# Reading a Nanobody Interface, One Change at a Time

The target is a DUF4911 domain-containing protein from Carboxydocella, and the binder is a nanobody.

Target: MAKRYRGQGGVSTVRPGGHPEEVFLKIKIAPGCIRYLKNILEGYEHLAFMVPLNGREGIVALHTTSSLKNNLIAVLENLPFPVVFLYD

Starting binder, numbered like the target by simple count along the chain: QVQLQESGGGLVQAGGSLRLSCAASGTSIRYYSVGWYRQAPGKERELVAGINSKDGTVYADSVKSRFTISRDNAKNTVYLQMNSLKPEDTAVYYCAAADPRSLQPIYWGQGTQVTVSS

The predicted pose of the binder on its target:
Amino acid sequence: MAKRYRGQGGVSTVRPGGHPEEVFLKIKIAPGCIRYLKNILEGYEHLAFMVPLNGREGIVALHTTSSLKNNLIAVLENLPFPVVFLYD
Amino acid sequence: QVQLQESGGGLVQAGGSLRLSCAASGTSIRYYSVGWYRQAPGKERELVAGINSKDGTVYADSVKSRFTISRDNAKNTVYLQMNSLKPEDTAVYYCAAADPRSLQPIYWGQGTQVTVSS
Repeated sequence: MAKRYRGQGGVSTVRPGGHPEEVFLKIKIAPGCIRYLKNILEGYEHLAFMVPLNGREGIVALHTTSSLKNNLIAVLENLPFPVVFLYD
Repeated sequence: QVQLQESGGGLVQAGGSLRLSCAASGTSIRYYSVGWYRQAPGKERELVAGINSKDGTVYADSVKSRFTISRDNAKNTVYLQMNSLKPEDTAVYYCAAADPRSLQPIYWGQGTQVTVSS
């Protein structure tokens, strides 16, 4: 897992050891909304791939590309349930 | 340059209340995702509560209904109201802020100690 300290920039950018265009966002939602979010993201083919990090606490990683990151954030900010971006 | 300063911690008896403040300077907090985290000795740091730029909120299951996170954009401050405190809430509490669109660093406060005696 990539380090998330002061010297690494934002919530997430480029994963250590990953492709330069690959980025991820770590988020928290209500645990009962995980399936909802997965279904919504599947409707946006190619927008993001979800990996649960702590399903009981509703913490997931969303893998996307640098070119789609702002589109992903816009989708997340307009969902019918709260999404909070996290930091390590 | 962005700085976050926590305040409001202290010693309180179980069942009591505290209100933590996270005052930001050097930027407007309204655009940030802000979280309160805590870390007790020998434990991993955990997210307690978070608030996004649209005032959506999330809570750890262990504090749900007892803690409330809020933001006052005019004072550039995020609060954590902690009610019905328990000894297991004892920890150092940190606020952190980041803009998910930005490559800027994640900004952390210095932490404030909360101690709940039984």

Every structure and every binding outcome below is computed from models of the two proteins together; none is measured.

## 1. Arg101Gln

Problem: I would like to ask, if you don't mind, whether Arg101Gln, in CDR3, is bad news for the predicted binding of the starting design, our first running best.

Solution: Yes, it's predicted to be very bad news, and the change is dropped. The binder's Arg101 rests against the target's Ile73 and forms a salt bridge with its Glu77. With Gln101, the model finds no placement it can trust. Glutamine is polar but uncharged, so the lost charge pairing is a likely reason.

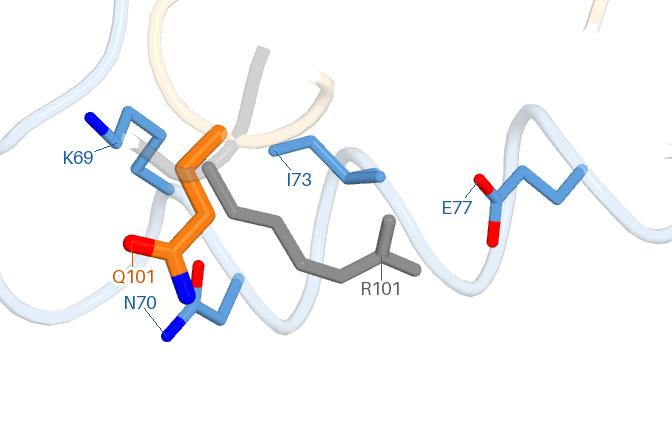
Arg101Gln laid onto the earlier design's pose, with the old side chain in gray, the new one in orange and target residues Lys69, Asn70, Ile73 and Glu77 in blue. The close-ups each come from a single predicted structure, whose polar contacts are dashed; the text counts only contacts that most of the models share.

## 2. Gly35Ile

Problem: How would you describe the predicted impact of Gly35Ile, in CDR1, on the binding of the running best?

Solution: Strongly negative, most likely, so Gly35 stays. This glycine has no steady contact with the target, yet the isoleucine variant yields no dependable pose. The contacts don't explain the result. Isoleucine is much larger than glycine, so crowding within the binder is one possibility.

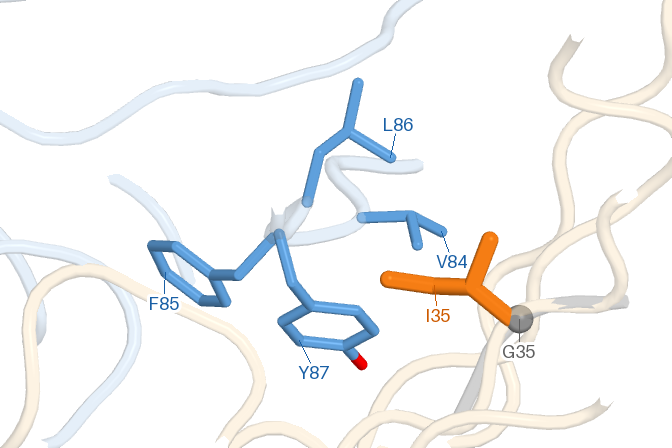
Gly35Ile laid onto the earlier design's pose, near target residues Val84, Phe85, Leu86 and Tyr87.

## 3. Ser102Asp/Leu103Thr

Problem: Does the Ser102Asp/Leu103Thr variant, changed at two neighboring CDR3 positions, still hold onto the target as well as the running best, according to the prediction?

Solution: Yes, and even better, so both changes are carried forward. Ser102 only brushes the target's Val11, whereas Asp102 lies lightly against its Lys69. Leu103 gives up its packing against Thr13, and Thr103 finds no steady partner. The binder's Ala98 also loses its packing on Tyr87. Asp102 may help by placing a negative charge near a positive one, but the two changes aren't separated here.

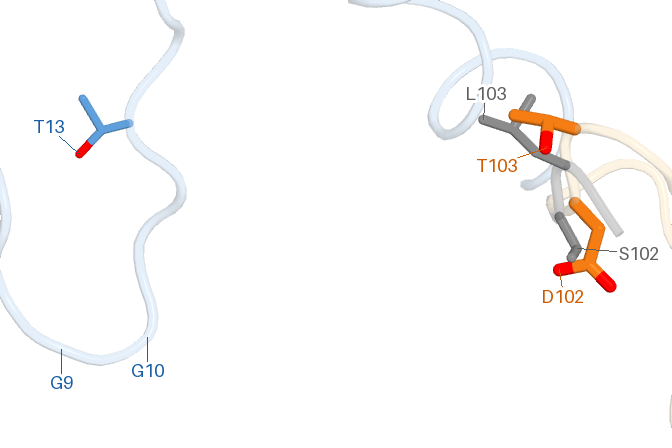
Ser102Asp/Leu103Thr, with target residues Gly9, Gly10 and Thr13.

## 4. Arg101Gln, again

Problem: I would like to ask, if you don't mind, whether Arg101Gln is bad news for predicted binding now that the running best carries Asp102 and Thr103.

Solution: Yes, it's again predicted to be very bad news, and Arg101 remains. In this background too, Arg101 lies against the target's Ile73 and pairs with Glu77, and the glutamine variant has no reliable pose. The neighboring changes don't make up for what is probably the same lost charge.

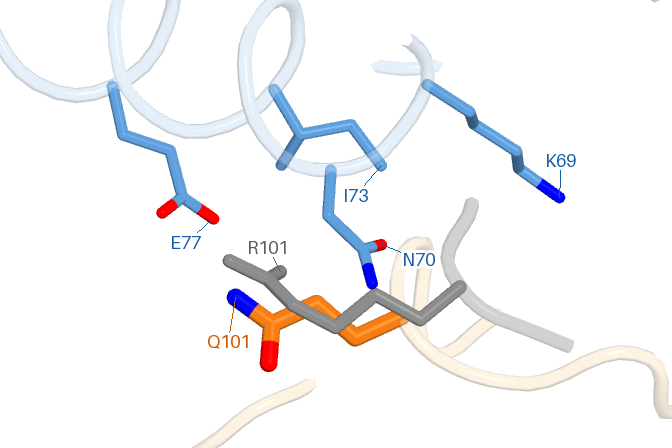
Arg101Gln laid onto the newer running best's pose, with target residues Lys69, Asn70, Ile73 and Glu77.

## 5. Ser33Arg/Asp102Phe

Problem: How would you describe the predicted impact of Ser33Arg/Asp102Phe, one change in CDR1 and one in CDR3, on the binding of the running best?

Solution: Strongly negative, most likely; neither change is kept. Ser33 sits against the target's Val84 and Phe85, and its side chain hydrogen-bonds to the backbone of Phe85. Asp102 lightly meets Lys69. The double variant can't be placed with confidence. Arginine is far larger than serine and may not fit that spot, though the loss of Asp102 could contribute.

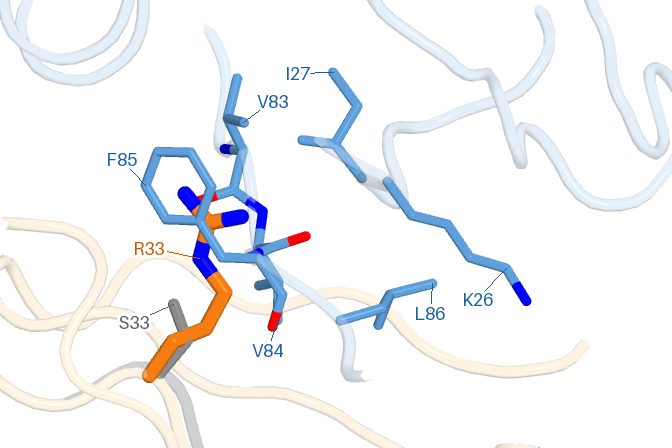
Ser33Arg laid onto the earlier design's pose, with target residues Val83, Val84, Phe85 and Leu86 among those drawn.

## 6. Ile51Arg/Ser53Thr

Problem: Does the Ile51Arg/Ser53Thr variant, changed twice in CDR2, still hold onto the target as well as the running best, according to the prediction?

Solution: No, it is expected to hold on far less well, so both changes are dropped. Ile51 makes slight contact with the target's Val84, and Ser53 has no steady contact. The variant gives no pose worth reading. A charged arginine beside a nonpolar valine is a plausible problem, but the pair is tested only together.

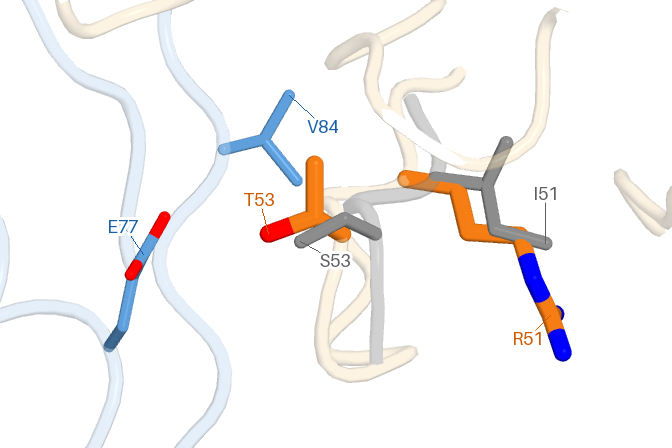
Ile51Arg/Ser53Thr laid onto the earlier design's pose, with target residues Glu77 and Val84.

## 7. Asn52Leu/Tyr59Ser

Problem: I would like to ask, if you don't mind, whether Asn52Leu/Tyr59Ser, both in CDR2, is bad news for the predicted binding of the running best.

Solution: Yes, it's predicted to be very bad news, and the running best stands. Asn52 hydrogen-bonds through its side chain to the backbone of the target's Val83 and packs against Val84. Tyr59 grazes Lys28. No trustworthy pose emerges for the variant. Leucine's side chain can't form a hydrogen bond, which may matter here, although Tyr59Ser could share the blame.

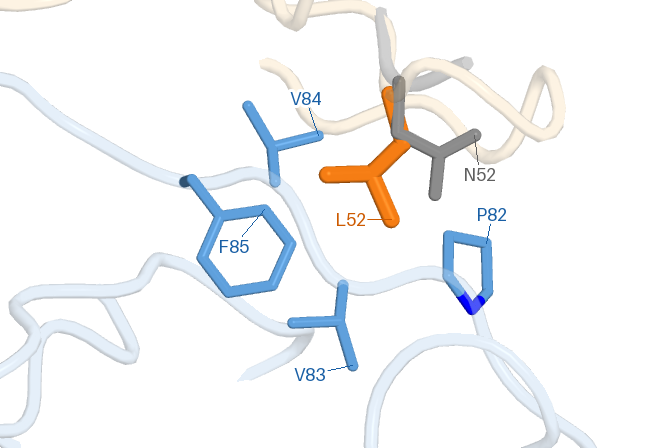
Asn52Leu laid onto the earlier design's pose, with target residues Pro82, Val83, Val84 and Phe85.

## 8. Ala98Trp/Arg101Val

Problem: How would you describe the predicted impact of Ala98Trp/Arg101Val, both in CDR3, on the binding of the running best?

Solution: Strongly negative, most likely, so both residues revert. Ala98 lightly touches the target's Phe85, Leu86 and Tyr87, while Arg101 rests on Ile73 and pairs with Glu77. The variant's position is left unresolved. Valine can't replace arginine's charge, a probable factor; whether tryptophan also does harm can't be told from this pair.

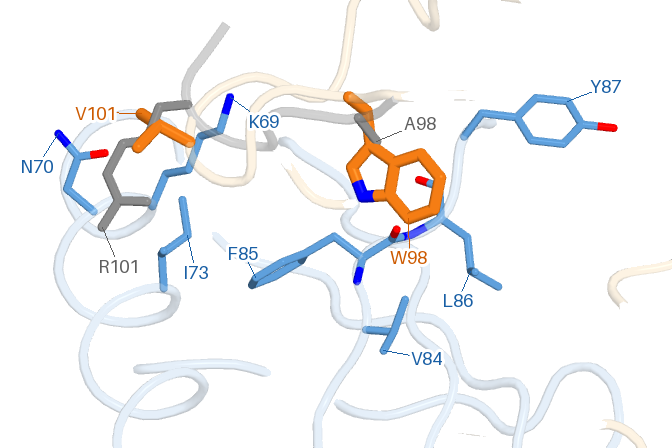
Ala98Trp/Arg101Val laid onto the earlier design's pose, with target residues Ile73, Phe85, Leu86 and Tyr87 among those drawn.

## 9. Ser53Thr/Thr103Leu

Problem: Does the Ser53Thr/Thr103Leu variant, changed in CDR2 and CDR3, still hold onto the target as well as the running best, according to the prediction?

Solution: No, it is expected to hold on far less well, and neither change is kept. Neither Ser53 nor Thr103 has a steady contact with the target, and the variant has no confident placement to compare. The contacts therefore offer no explanation. Leu103 is also the starting residue, so it isn't unworkable in every background.

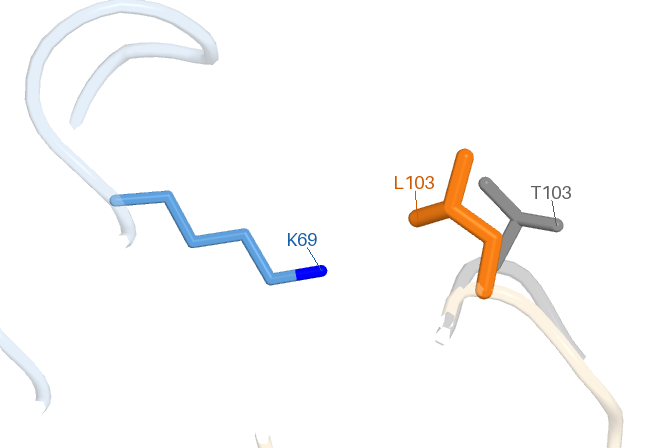
Thr103Leu laid onto the earlier design's pose, with target residue Lys69.

## 10. Asn52Trp/Lys54Arg

Problem: I would like to ask, if you don't mind, whether Asn52Trp/Lys54Arg, both in CDR2, is bad news for the predicted binding of the running best.

Solution: Yes, it's predicted to be very bad news, and both changes are set aside. Asn52 bonds to the backbone of the target's Val83 and packs on Val84. The side chain of Lys54 hydrogen-bonds to the backbone of Glu77 and to Asn78. The variant loses any clear pose. Arginine keeps lysine's positive charge, so tryptophan's bulk is the likelier difficulty, but this isn't isolated.

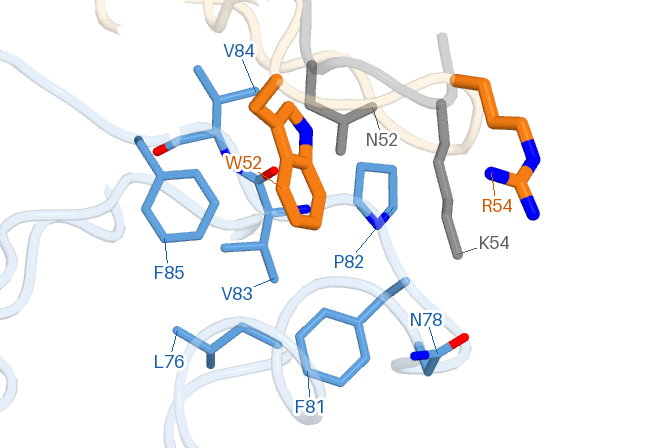
Asn52Trp/Lys54Arg laid onto the earlier design's pose, with target residues Asn78, Pro82, Val83 and Val84 among those drawn.

## 11. Ile51Phe

Problem: How would you describe the predicted impact of Ile51Phe, in CDR2, on the binding of the running best?

Solution: Strongly negative, most likely, so Ile51 is retained. It makes only a slight contact with the target's Val84, yet the phenylalanine variant can't be placed reliably. Phenylalanine is nonpolar too, so polarity isn't the issue; its larger aromatic ring may simply be too big for this position.

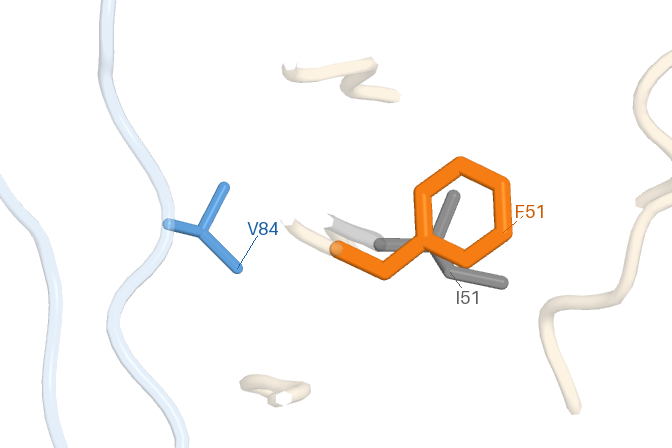
Ile51Phe laid onto the earlier design's pose, with target residue Val84.

## 12. Arg101Trp/Ile106Val

Problem: Does the Arg101Trp/Ile106Val variant, changed twice in CDR3, still hold onto the target as well as the running best, according to the prediction?

Solution: No, it is expected to hold on far less well, so the running best is unchanged. Arg101 lies against the target's Ile73 and pairs with Glu77; Ile106 packs against Tyr87. The variant shows no settled pose. Tryptophan is large and nonpolar but has no charge for Glu77, the likelier trouble, since valine for isoleucine is a mild swap.

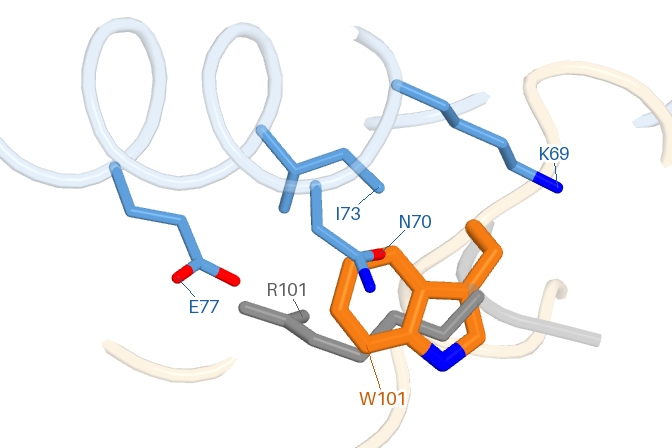
Arg101Trp laid onto the earlier design's pose, with target residues Lys69, Asn70, Ile73 and Glu77.

## 13. Asp99Tyr

Problem: I would like to ask, if you don't mind, whether Asp99Tyr, in CDR3, is bad news for the predicted binding of the running best.

Solution: Yes, it's predicted to be very bad news, and Asp99 stays. This aspartate has no steady contact with the target, and the tyrosine variant leaves no dependable pose to inspect. The contacts can't say why. The swap removes a negative charge and adds a bulky ring, either of which might disturb the loop itself.

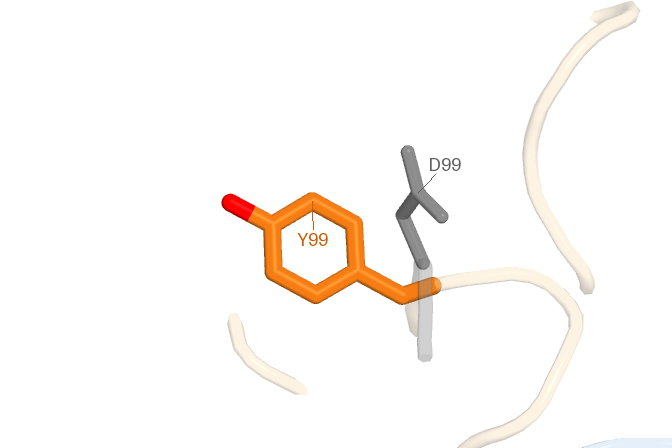
Asp99Tyr laid onto the earlier design's pose, where no target residue is close enough to be drawn.

## 14. Gly56Ile/Pro100Leu

Problem: How would you describe the predicted impact of Gly56Ile/Pro100Leu, one change in CDR2 and one in CDR3, on the binding of the running best?

Solution: Strongly negative, most likely; both changes are discarded. Gly56 skims the target's Pro82 and Val84. Pro100 packs against Ile73 and Phe85, and its backbone hydrogen-bonds to Lys69. No firm pose remains for the variant. Leucine is as nonpolar as proline, so lost greasiness is an unlikely cause; added size at either position may be one.

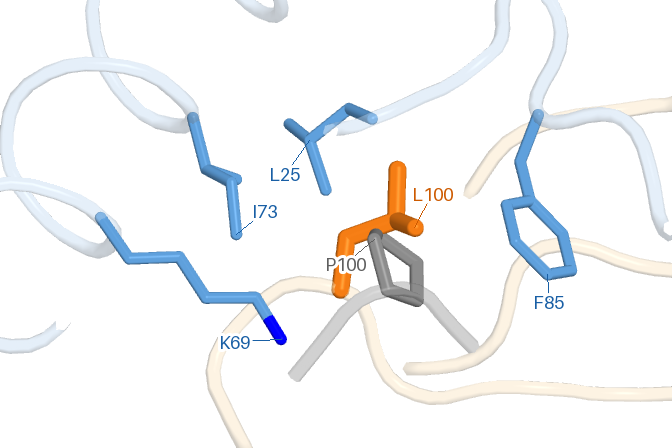
Pro100Leu, with target residues Leu25, Lys69, Ile73 and Phe85.

## 15. Thr57Ser/Arg101Gly

Problem: Does the Thr57Ser/Arg101Gly variant, changed in CDR2 and CDR3, still hold onto the target as well as the running best, according to the prediction?

Solution: No, it is expected to hold on far less well, and neither change survives. Thr57 has a faint contact with the target's Pro82, while Arg101 has its Ile73 packing and its salt bridge with Glu77. The variant has no credible pose. Glycine can supply neither arginine's bulk nor its charge, which probably outweighs the small threonine-to-serine swap.

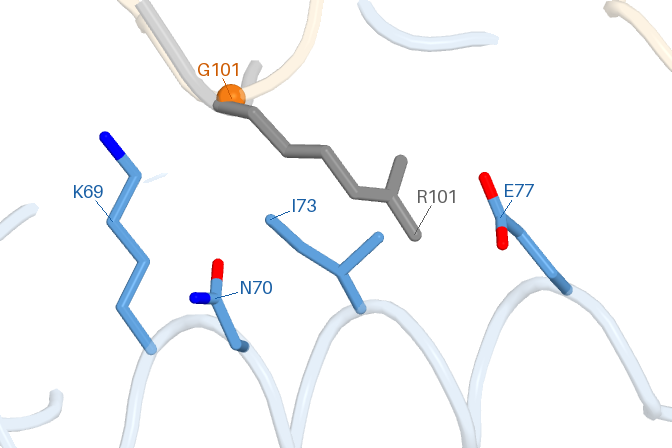
Arg101Gly laid onto the earlier design's pose, with target residues Lys69, Asn70, Ile73 and Glu77.

## 16. Ser33Lys/Ser53Asp

Problem: I would like to ask, if you don't mind, whether Ser33Lys/Ser53Asp, in CDR1 and CDR2, is bad news for the predicted binding of the running best.

Solution: Yes, it's predicted to be very bad news, so both serines stay. Ser33 packs on the target's Val84 and Phe85 and hydrogen-bonds to the backbone of Phe85; Ser53 has no steady contact. The variant can't be positioned confidently. A long, charged lysine may suit this largely nonpolar spot poorly, but Ser53Asp isn't ruled out as a cause.

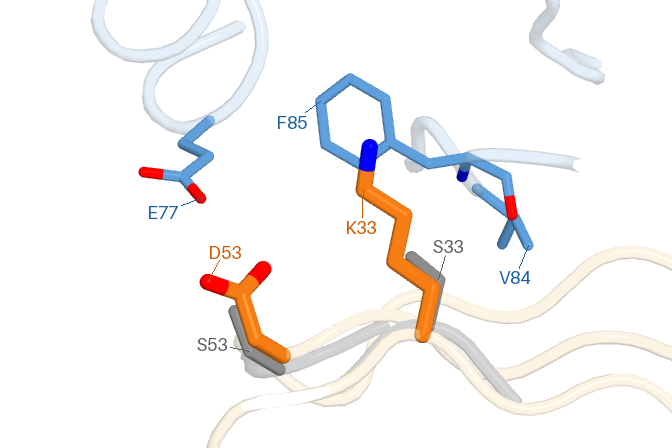
Ser33Lys/Ser53Asp laid onto the earlier design's pose, with target residues Glu77, Val84 and Phe85.

## 17. Ala98Val/Pro105Arg

Problem: How would you describe the predicted impact of Ala98Val/Pro105Arg, both in CDR3, on the binding of the running best?

Solution: Positive, most likely, and both changes are carried forward. Ala98 only grazes the target's Phe85, Leu86 and Tyr87, whereas Val98 packs firmly against Leu86 and Tyr87. Position 105 has no steady contact before or after. Pro100 loses its backbone hydrogen bond to Lys69. Valine's larger nonpolar surface plausibly helps, though Arg105 can't be excluded.

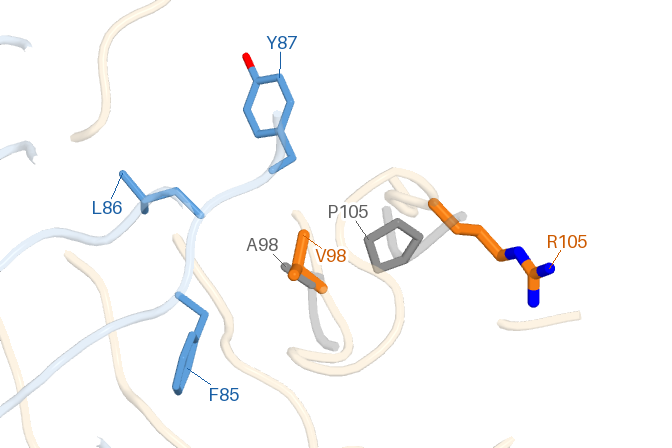
Ala98Val/Pro105Arg, with target residues Phe85, Leu86 and Tyr87.

## 18. Tyr107Pro

Problem: Does the Tyr107Pro variant, changed near the end of CDR3, still hold onto the target as well as the running best, according to the prediction?

Solution: Yes, and far better, so Pro107 is carried forward. Tyr107 has no steady contact, and Pro107 itself only skims the target's Tyr87. The gains lie elsewhere in the binder: Tyr37 hydrogen-bonds to the backbone of Tyr87, Ala96 packs on Tyr87, and Val98 adds Phe85. Asp61 also no longer sits close to the like-charged Glu57. In exchange, Val58 loses Ile29 and Ile106 loses its packing on Tyr87. Proline is unusually rigid, so it may reshape the loop.

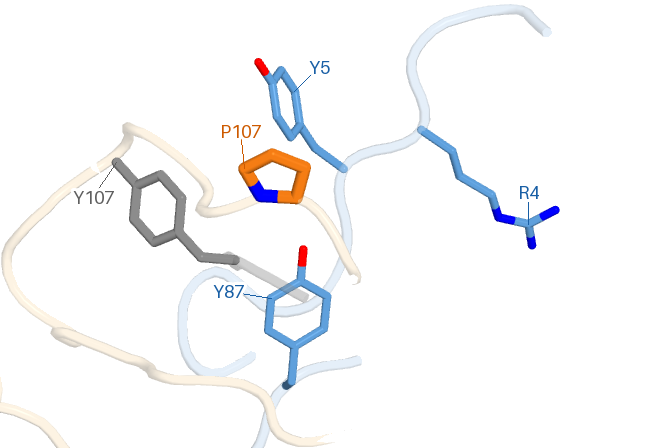
Tyr107Pro, with the old binder laid onto the new pose and target residues Arg4, Tyr5 and Tyr87.

## 19. Val98Ala/Arg105Pro

Problem: I would like to ask, if you don't mind, whether Val98Ala/Arg105Pro, both in CDR3, is bad news for the predicted binding of the running best.

Solution: Yes, it's predicted to be bad news, so Val98 and Arg105 stay. Val98 packs against the target's Phe85, Leu86 and Tyr87; Ala98 keeps the first two but loses Tyr87. Arg105 lightly touches Tyr87, while Pro105 brushes Gln8 instead. Alanine's smaller nonpolar surface is a likely reason, though the two changes again come together.

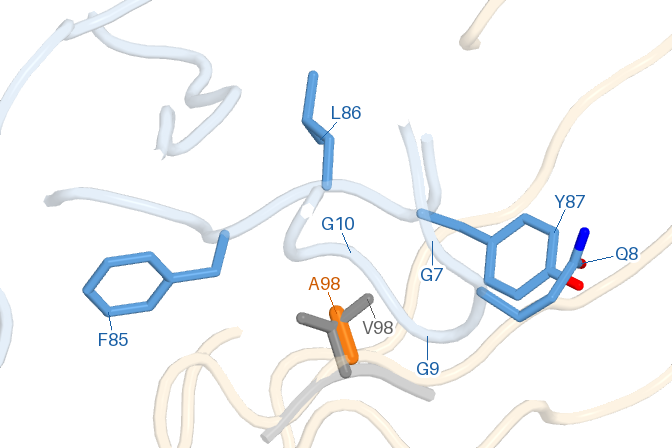
Val98Ala, with target residues Phe85, Leu86 and Tyr87 among those drawn.

## The design that results

The overall best is the Tyr107Pro variant, which also carries Ser102Asp, Leu103Thr, Ala98Val and Pro105Arg. It is predicted to bind far better than the starting design.

Final binder: QVQLQESGGGLVQAGGSLRLSCAASGTSIRYYSVGWYRQAPGKERELVAGINSKDGTVYADSVKSRFTISRDNAKNTVYLQMNSLKPEDTAVYYCAAVDPRDTQRIPWGQGTQVTVSS

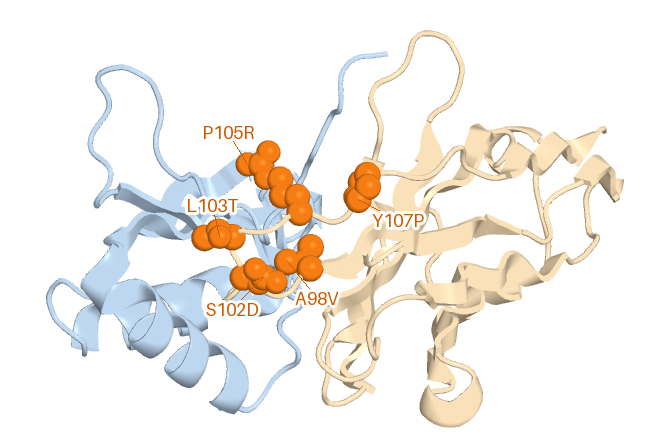
The whole final complex, with the target in pale blue, the binder in pale orange and the side chains that differ from the start as orange spheres.

## What this target wants from a binder

The predictions favor a positive charge at binder position 101, facing the target's Glu77 beside Ile73. Arginine fills that role, and glutamine alone is enough to spoil it; valine, tryptophan and glycine fare no better, though each arrives with a second change.

Against the target's Phe85, Leu86 and Tyr87, they favor a mid-sized nonpolar side chain at position 98. Valine outranks alanine both times the two are compared, always with position 105 changing too. Tryptophan fails, but alongside the loss of Arg101. Pro100 adds nonpolar contact with Ile73 and Phe85.

Small polar side chains appear to suit positions 33 and 52, which reach the backbones of Phe85 and Val83. Larger replacements at both do badly, but never in isolation. Lys54 reaches the backbone of Glu77 and is worth keeping, although its own contribution isn't separated.

Some positions matter without touching much. Gly35, Ile51 and Asp99 each tolerate their single bulky replacement poorly, so extra size there is best avoided. Pro107 is the clearest single gain, seemingly by improving contacts around Tyr87 rather than making many of its own. Asp102 near Lys69 is promising, but it arrives with Thr103, so the credit remains shared.